User: The target is a methyltransferase-like protein from Pseudonocardiaceae.

Target sequence: MESIFDALAHGRPLHHGYWAGGYREDAGATPWSDAADQLTDLFIDKAALRPGAHLFDLGCGNGQPVVRAACASGVRVTGITVNAQHLAAATRLANETGLAGSLEFDLVDGAQLPYPDGFFQAAWAMQSVVQIVDQAAAIREVHRILEPGGRFVLGDIITRVRLPEEYAAVWTGTTAHTLNSFTALVSEAGFEILEVTDLTAQTRCMVSWYVDELLRKLDELAGVEPAAVGTYQQRYLGDIAAKHGPGPAQLIAAVAEYRKHPDYARNEESMGFMLLQARKKQS

Starting binder: MSDDDDDEERRRRVNRLFNRAVRIRRRVRRAGDDDDVDAVLIDIANFMLEILKDMDDDDSFLLPFAYYLLIELFKNNEKYQDFFFDLFDD

The predicted pose of the binder on its target:
């Protein structure tokens, strides 16, 4: 009785975590792995998946979300990625979970998809559009390959600070949209917008979650033994460096200092997360 | 006079930081093994600390760039995300 749960426990979705009641209100009660799965479950619900439907995943990552979708809803999934390591991981996961008959993964650039018009009943993009260079072309292709009435669910990071034109002209690729500009991007591809939700308060990226948890532990220590805080932090970062190398340790240290900066609140407010539900019109 | 000089110096600093982000992004896209990724993480960490020095409201568009770089790096190199779970599973 080897279970899908054992496979899921050894890999993690590559997106934000979701806390339906609010990230700050949860106050560390929900483990990261549960929060990551909760975002996947929100997509499954909003895509209105039905047994036997064919779901398209724009940017499948390591395959964890689509395995969960297939188990929960009985859908077939075709997922794409430009990352050969992700393709290999997703393919391995499908084989290990006994879902290779239901899951297909292709190494494909999102700008021109090798699928017929109207081929899929549903589609989603889980934190993947921010990674695409020609986002408009990719979303137009998702619109083309969806059947009329098919649902498209997009969840991604957003920015509240737009790049000045001179810098935007040089910075091509991985750039977050504002909530409004993401909505316009999807609407301009021909989709009917059903709902747009700002999930900033309910979501957190893994690095920020991790540093929040470290700082919470340091605050607890400061309340009991304030003199030990610096030594604890130094030993903790040293243990990370010994196990994972200096890069991860230096990143954690930098994020922790970033969090202490007087302007951090302004930086925190500059980013967010949105969920958009759309539909290909019937006609 | 010093107001004009201060504005020009701040703009040059902003341009240097933006150009640094562009160079780091190139490395993020080329990173193909663990040693490359580790060096890129160090560069991103140092960039984060640098962009907060003497930050002006007009320069706030620089703040998201560190997150853009991290998102791209981790999506391309998933194994570095796994270290977060090792450290809190205790």
């Amino acid at each position: 009785m080897e279970s899908i749960f054992d496979a899921l426990a050894h890999g993690r979705p590559l997106h934000h975590g979701y806390w339906a009641g609010g990230y700050r209100e949860d106050a560390g009660a929900t483990p990261w792995s549960d929060a990551a799965d909760q975002l996947t479950d929100l997509f499954i619900d909003k895509a209105a998946l039905r047994p036997g439907a064919h779901l398209f995943d724009l940017g499948c990552g390591n395959g964890q979300p689509v395995v969960r979708a297939a188990c929960a809803s009985g859908v077939r999934v075709t997922g794409i990625t430009v990352n050969a390591q992700h393709l290999a991981a997703a393919t391995r996961l499908a084989n290990e979970t006994g879902l290779a008959g239901s899951l297909e993964f292709d190494l494909v650039d999102g700008a021109q998809l090798p699928y017929p018009d109207g081929f899929f009943q549903a589609a989603w993009a889980m934190q993947s559009v921010v990674q695409i260079v020609d986002q408009a072309a990719a979303i137009r292709e998702v619109h083309r390959i969806l059947e009329p009435g098919g649902r498209f669910v997009l969840g991604d990071i957003i920015t509240r600070v737009r790049l000045p034109e001179e810098y935007a002209a040089v910075w091509t690729g991985t750039t977050a949209h504002t909530l409004n500009s993401f909505t316009a991007l999807v609407s301009e591809a021909g989709f009917e917008i059903l709902e747009v939700t700002d999930l900033t308060a309910q979501t957190r990226c893994m690095v920020s979650w991790y540093v929040d948890e470290l700082l919470r532990k340091l605050d607890e220590l400061a309340g009991v033994e304030p003199a030990a805080v610096g030594t604890y932090q130094q030993r903790y970062l040293g243990d990370i460096a010994a196990k994972h190398g200096p890069g991860p340790a230096q990143l954690i240290a930098a994020v922790a200092e970033y969090r202490k900066h007087p302007d951090y609140a302004r930086n925190e407010e500059s980013m967010g997360f949105m969920l958009l539900q759309a539909r290909k019109k019937q006609s | 006079m010093s107001d004009d000089d201060d504005d020009e110096e701040r703009r040059r600093r902003v341009n240097r930081l933006f150009n640094r982000a562009v160079r780091i992004r190139r490395r993020v896209r080329r990173a193909g093994d663990d040693d490359d990724v580790d060096a890129v993480l160090i560069d991103i960490a140092n960039f984060m600390l640098e962009i907060l020095k003497d930050m002006d409201d007009d320069d706030s568009f620089l703040l998201p760039f560190a997150y853009y770089l991290l998102i791209e790096l981790f999506k391309n190199n998933e194994k570095y995300q796994d270290f977060f779970f090792d450290l809190f599973d205790d």

None of these binders has been made or assayed, so all structures and outcomes are predictions.

What does F83R do to the binder?

Reply: It is predicted to weaken binding. F83, in binder helix 4, rests against the target's I240, H244, P248 and I252. Arginine finds no lasting partner and the binder shifts, suggesting that this largely nonpolar patch suits a hydrophobic side chain.

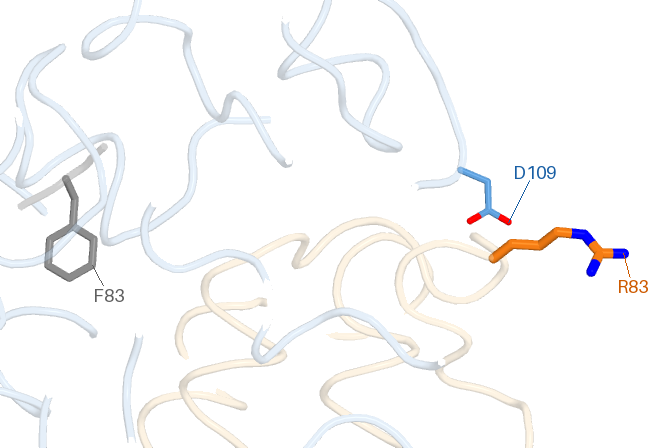
F83R near target D109, with the old side chain gray, the new one orange and the target blue. These views use one predicted model apiece and draw its polar contacts as dashes; the text goes by what most predictions agree on, which may be fewer bonds.

User: What about R11H?

Reply: Predicted affinity is about the same, so the starting design remains the incumbent. R11, in helix 1, has no consistent target contact, and histidine only grazes the target's E166 and Y167.

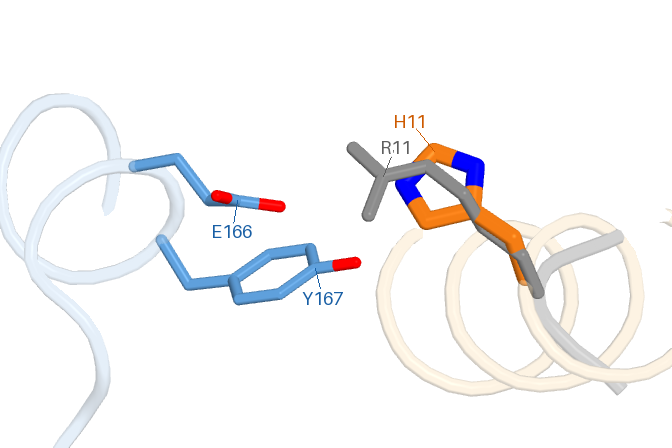
R11H beside target E166 and Y167.

User: How does R25Y/F61L/Y68D fare?

Reply: This mutant ranks far lower, with no reliable binding arrangement. In the incumbent, R25 of helix 1 and Y68 of helix 3 both touch target W171, while F61 lies against target L163, P164 and Y167. Putting a charge in place of Y68's ring may be costly, but the three effects cannot be separated.

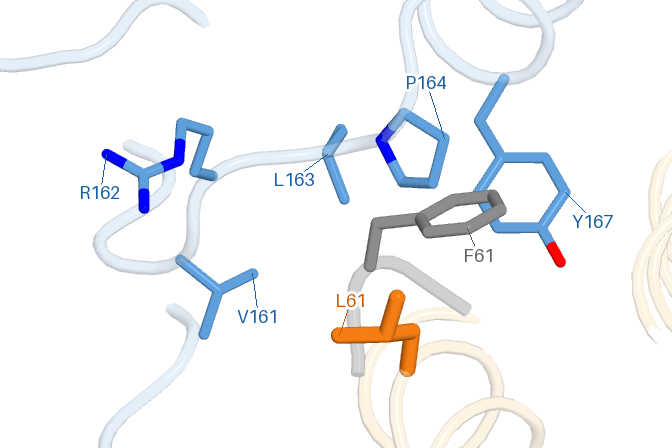
F61L with target V161, R162, L163, P164 and Y167.

User: And E72F?

Reply: Predicted affinity decreases sharply. E72, in helix 3, hydrogen-bonds to target T174. Phenylalanine cannot make that bond and may be too bulky here, though the mutant's placement is too uncertain to tell.

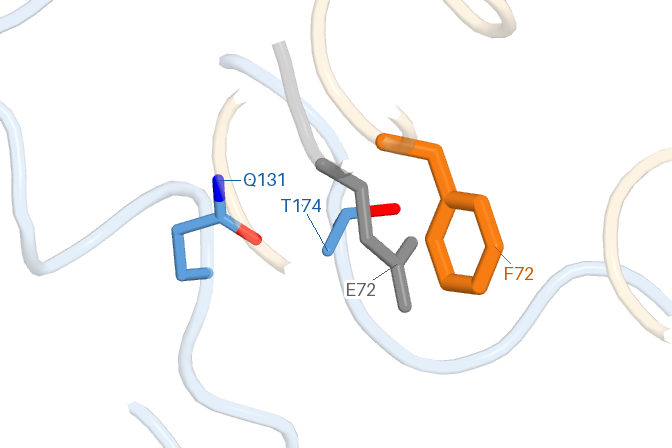
E72F overlaid on the incumbent's pose, with target Q131 and T174.

User: What happens with R11L/F18H/L63V?

Reply: It is predicted to bind more weakly. F18, in helix 1, contacts target Y167, V170 and W171, and the more polar histidine loses W171. In helix 3, V63 touches target Y258 but lacks the backbone hydrogen bond that L63 makes to it. Either loss could matter, while position 11 still has no steady partner.

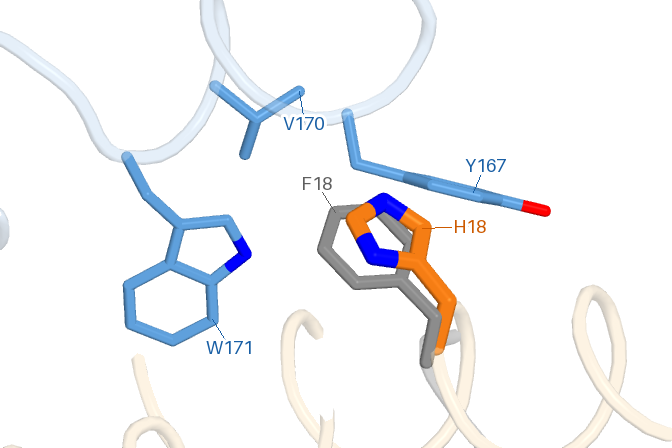
F18H with target Y167, V170 and W171.

User: What does G32R do?

Reply: It is predicted to strengthen binding, and this mutant becomes the incumbent. Neither residue at this loop position holds a target contact. The binder shifts, bringing its F61 against target V161 and its I71 against target T174 while giving up other contacts, so the reason for the gain is unclear.

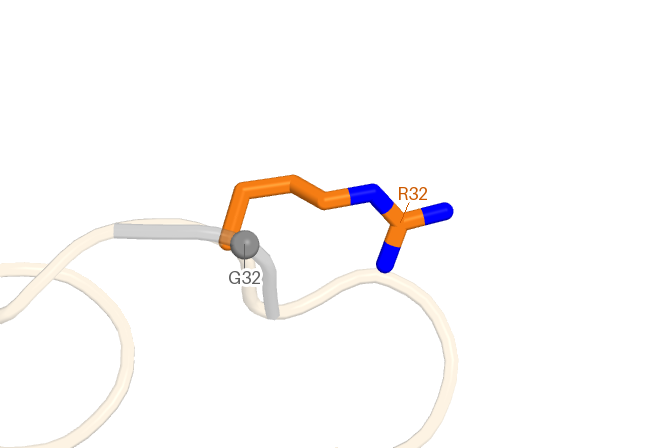
G32R, with no target residue near enough to show.

User: How about L41H?

Reply: It is predicted to diminish binding greatly. L41, in helix 2, sits on target G247, P248 and L251. Histidine keeps those neighbors, but its polar ring probably suits them poorly. Nearby, binder D38 and N46 lose their hydrogen bonds to target G247 and Q250.

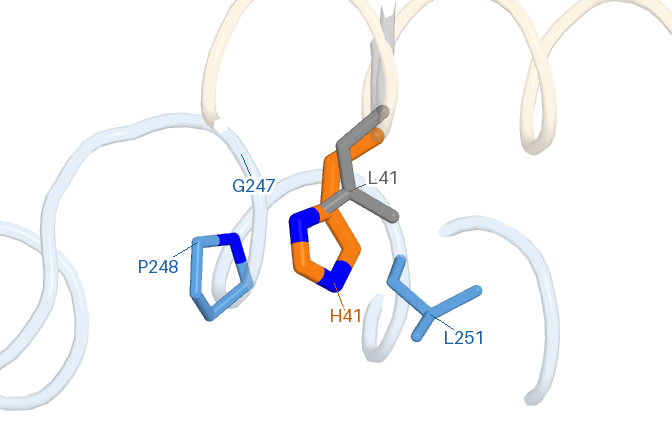
L41H against target G247, P248 and L251.

User: And R25Y by itself?

Reply: The mutant is predicted to bind much more weakly. R25 lies on target W171 and hydrogen-bonds to the backbone of target T172, whereas tyrosine does neither. The binder moves, and its F18, A21 and V22 also lose W171. Arginine's long stem and hydrogen-bonding tip therefore seem to anchor helix 1.

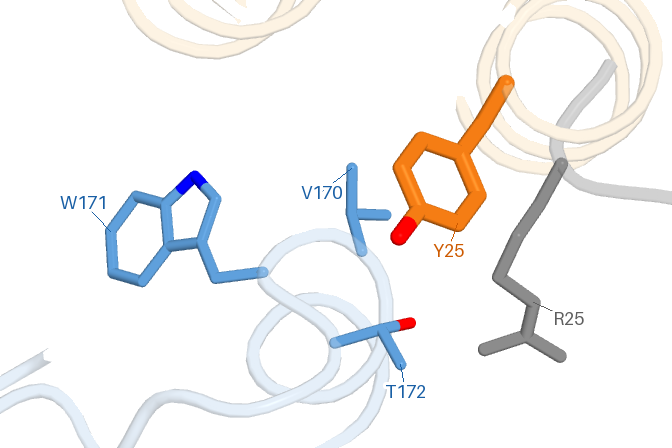
R25Y with target V170, W171 and T172.

User: What comes of F18I/D56N/D86S?

Reply: Predicted affinity decreases. I18 keeps target Y167 and V170 but misses W171, and in the shifted pose so do binder A21, V22 and R25. Loop position 56 gives up only a faint contact with target R266, and position 86 in helix 4 has no steady partner in either design. F18I is the likeliest cause, though it is not isolated.

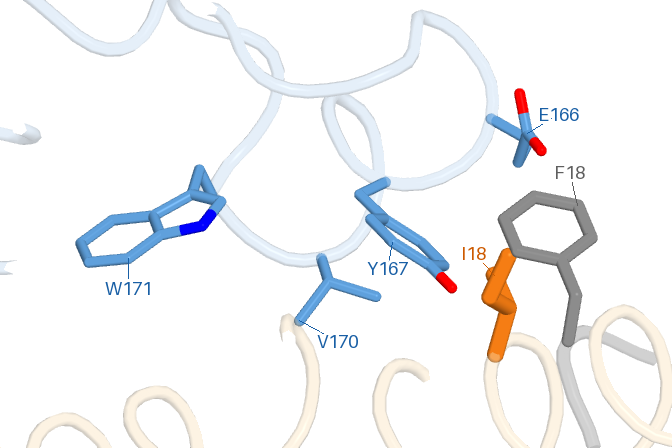
F18I with target E166, Y167, V170 and W171.

User: What about F18D?

Reply: It ranks far lower, and no dependable pose emerges. A short, charged side chain replaces the ring that meets target Y167, V170 and W171. Together with the histidine and isoleucine mutants, this suggests that the site prefers a large nonpolar ring.

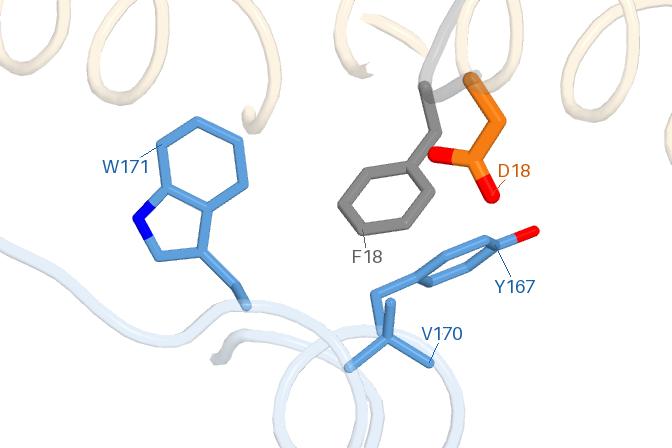
F18D overlaid on the incumbent's pose, with target Y167, V170 and W171.

User: How does M48I/D82E do?

Reply: It is predicted to bind more tightly, and both changes join G32R in the incumbent. In helix 2, M48 only brushes target L251 and V255, whereas I48 settles on target A254. Position 82, in helix 4, has no stable contact either way. Binder L52 also gains target E257, and binder Q81 gains target L14. The branched isoleucine may seat its helix better, but neither change is assessed alone.

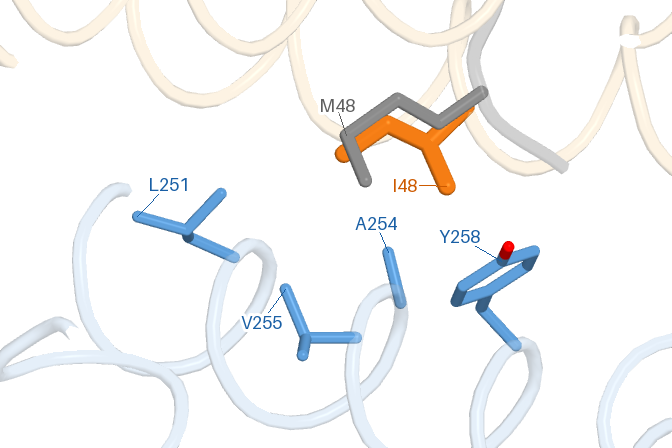
M48I with target L251, A254, V255 and Y258.

User: And L70F/E72A/K75R?

Reply: These helix 3 changes are predicted to weaken binding greatly. F70 loses leucine's contact with target L251. R75 touches target L14 but gives up K75's hydrogen bonds to target N83, H86 and Q131. Position 72 makes only glancing contacts before and after. Binder Y68 also loses target W171, so the harm may have several sources.

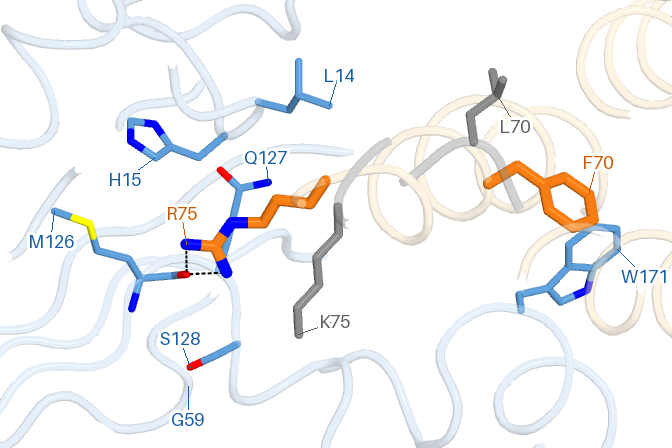
K75R and L70F with target residues including L14, H15, Q127 and W171.

User: What does L41N do?

Reply: Predicted affinity decreases steeply, and the binder cannot be placed with confidence. L41 covers target G247 and P248 in the incumbent. Asparagine, like histidine, is more polar, which points to a need for hydrophobic contact here.

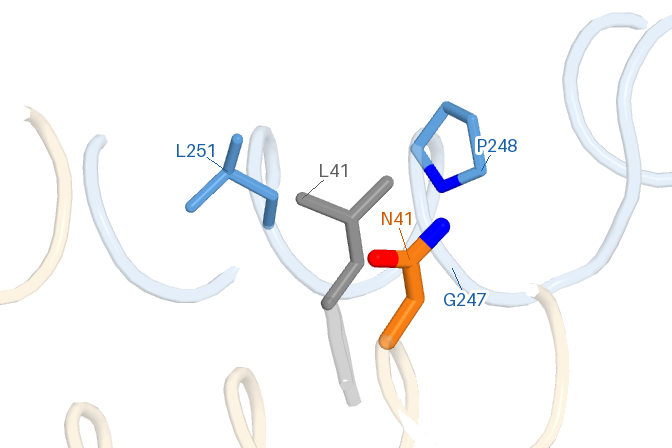
L41N overlaid on the incumbent's pose, with target G247, P248 and L251.

User: How about V22W/F61D/L70F?

Reply: This mutant ranks much lower. In helix 1, W22 meets target V170 instead of W171. D61 only skims the target stretch around L163, where phenylalanine fits closely, and F70 again loses target L251. The binder shifts, with its F18 and R25 leaving target W171. Added bulk and a charge on a nonpolar surface could both contribute.

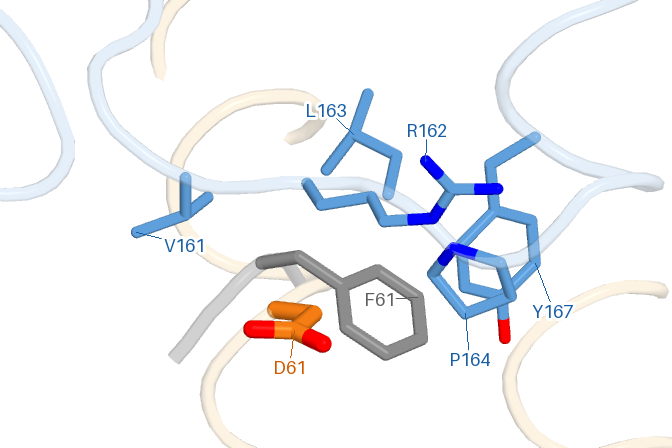
F61D with target V161, R162, L163, P164 and Y167.

User: What happens with P64L/K75Y/F83I?

Reply: It is predicted to boost binding, and all three changes enter the incumbent. In helix 3, L64 keeps proline's contact with target M271 and adds T159 and L163. Y75 retains contact with target Q131 and H86, lies against L14, and hydrogen-bonds to Q127 and the L14 backbone. I83 stays on target H244 and P248 but loses I240. The new contacts at 64 and 75 plausibly help, though no single change can take the credit.

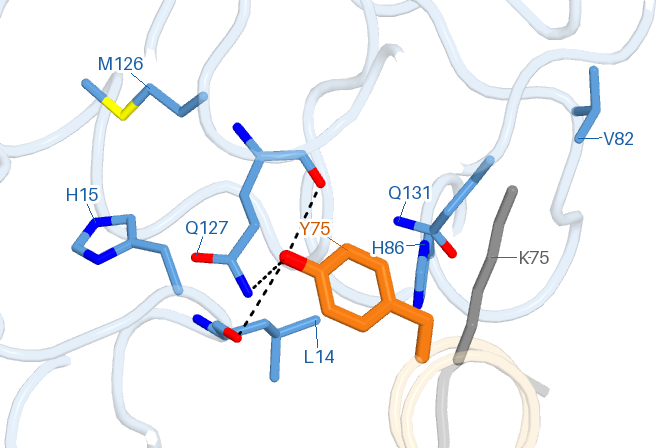
K75Y with target residues including L14, H86, Q127 and Q131.

User: Which design is best overall?

Reply: G32R/M48I/P64L/K75Y/D82E/F83I is predicted to bind far more tightly than the starting design, with a confidently modelled interface.

Its sequence is: MSDDDDDEERRRRVNRLFNRAVRIRRRVRRARDDDDVDAVLIDIANFILEILKDMDDDDSFLLLFAYYLLIELFYNNEKYQEIFFDLFDD

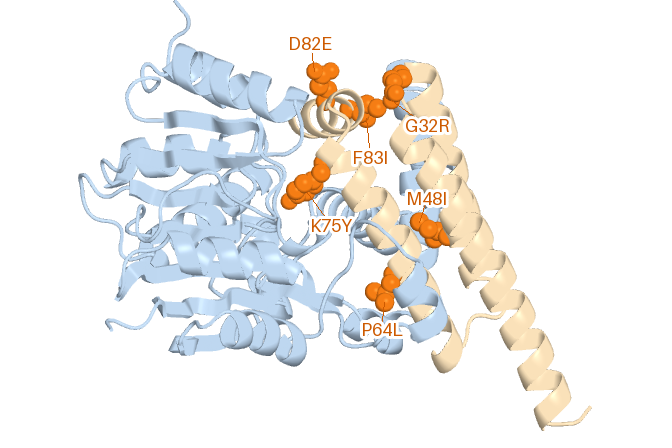
The final complex, with the target pale blue, the binder pale orange and the changed side chains as orange spheres.

User: What does this target want from a binder?

Reply: The predictions favor surrounding target W171 and the nearby Y167 and L163. On the binder, that means a nonpolar ring at 18 and an arginine at 25 that also reaches target T172. V22, F61 and Y68 appear to support them, although that evidence comes from combined changes.

Around target P248, the predictions favor hydrophobic side chains: leucine at binder position 41, and phenylalanine or isoleucine at 83. Binder I48, L64 and Y75 add close contacts in higher-ranking combinations, with Y75 also supplying hydrogen bonds. R32 is favored for reasons the contacts leave open.

The binder changes to avoid are polar or charged residues at 18, 41 and 83, tyrosine at 25 and phenylalanine at 72. Phenylalanine at 70 is also suspect, as is anything that draws helix 1 away from target W171.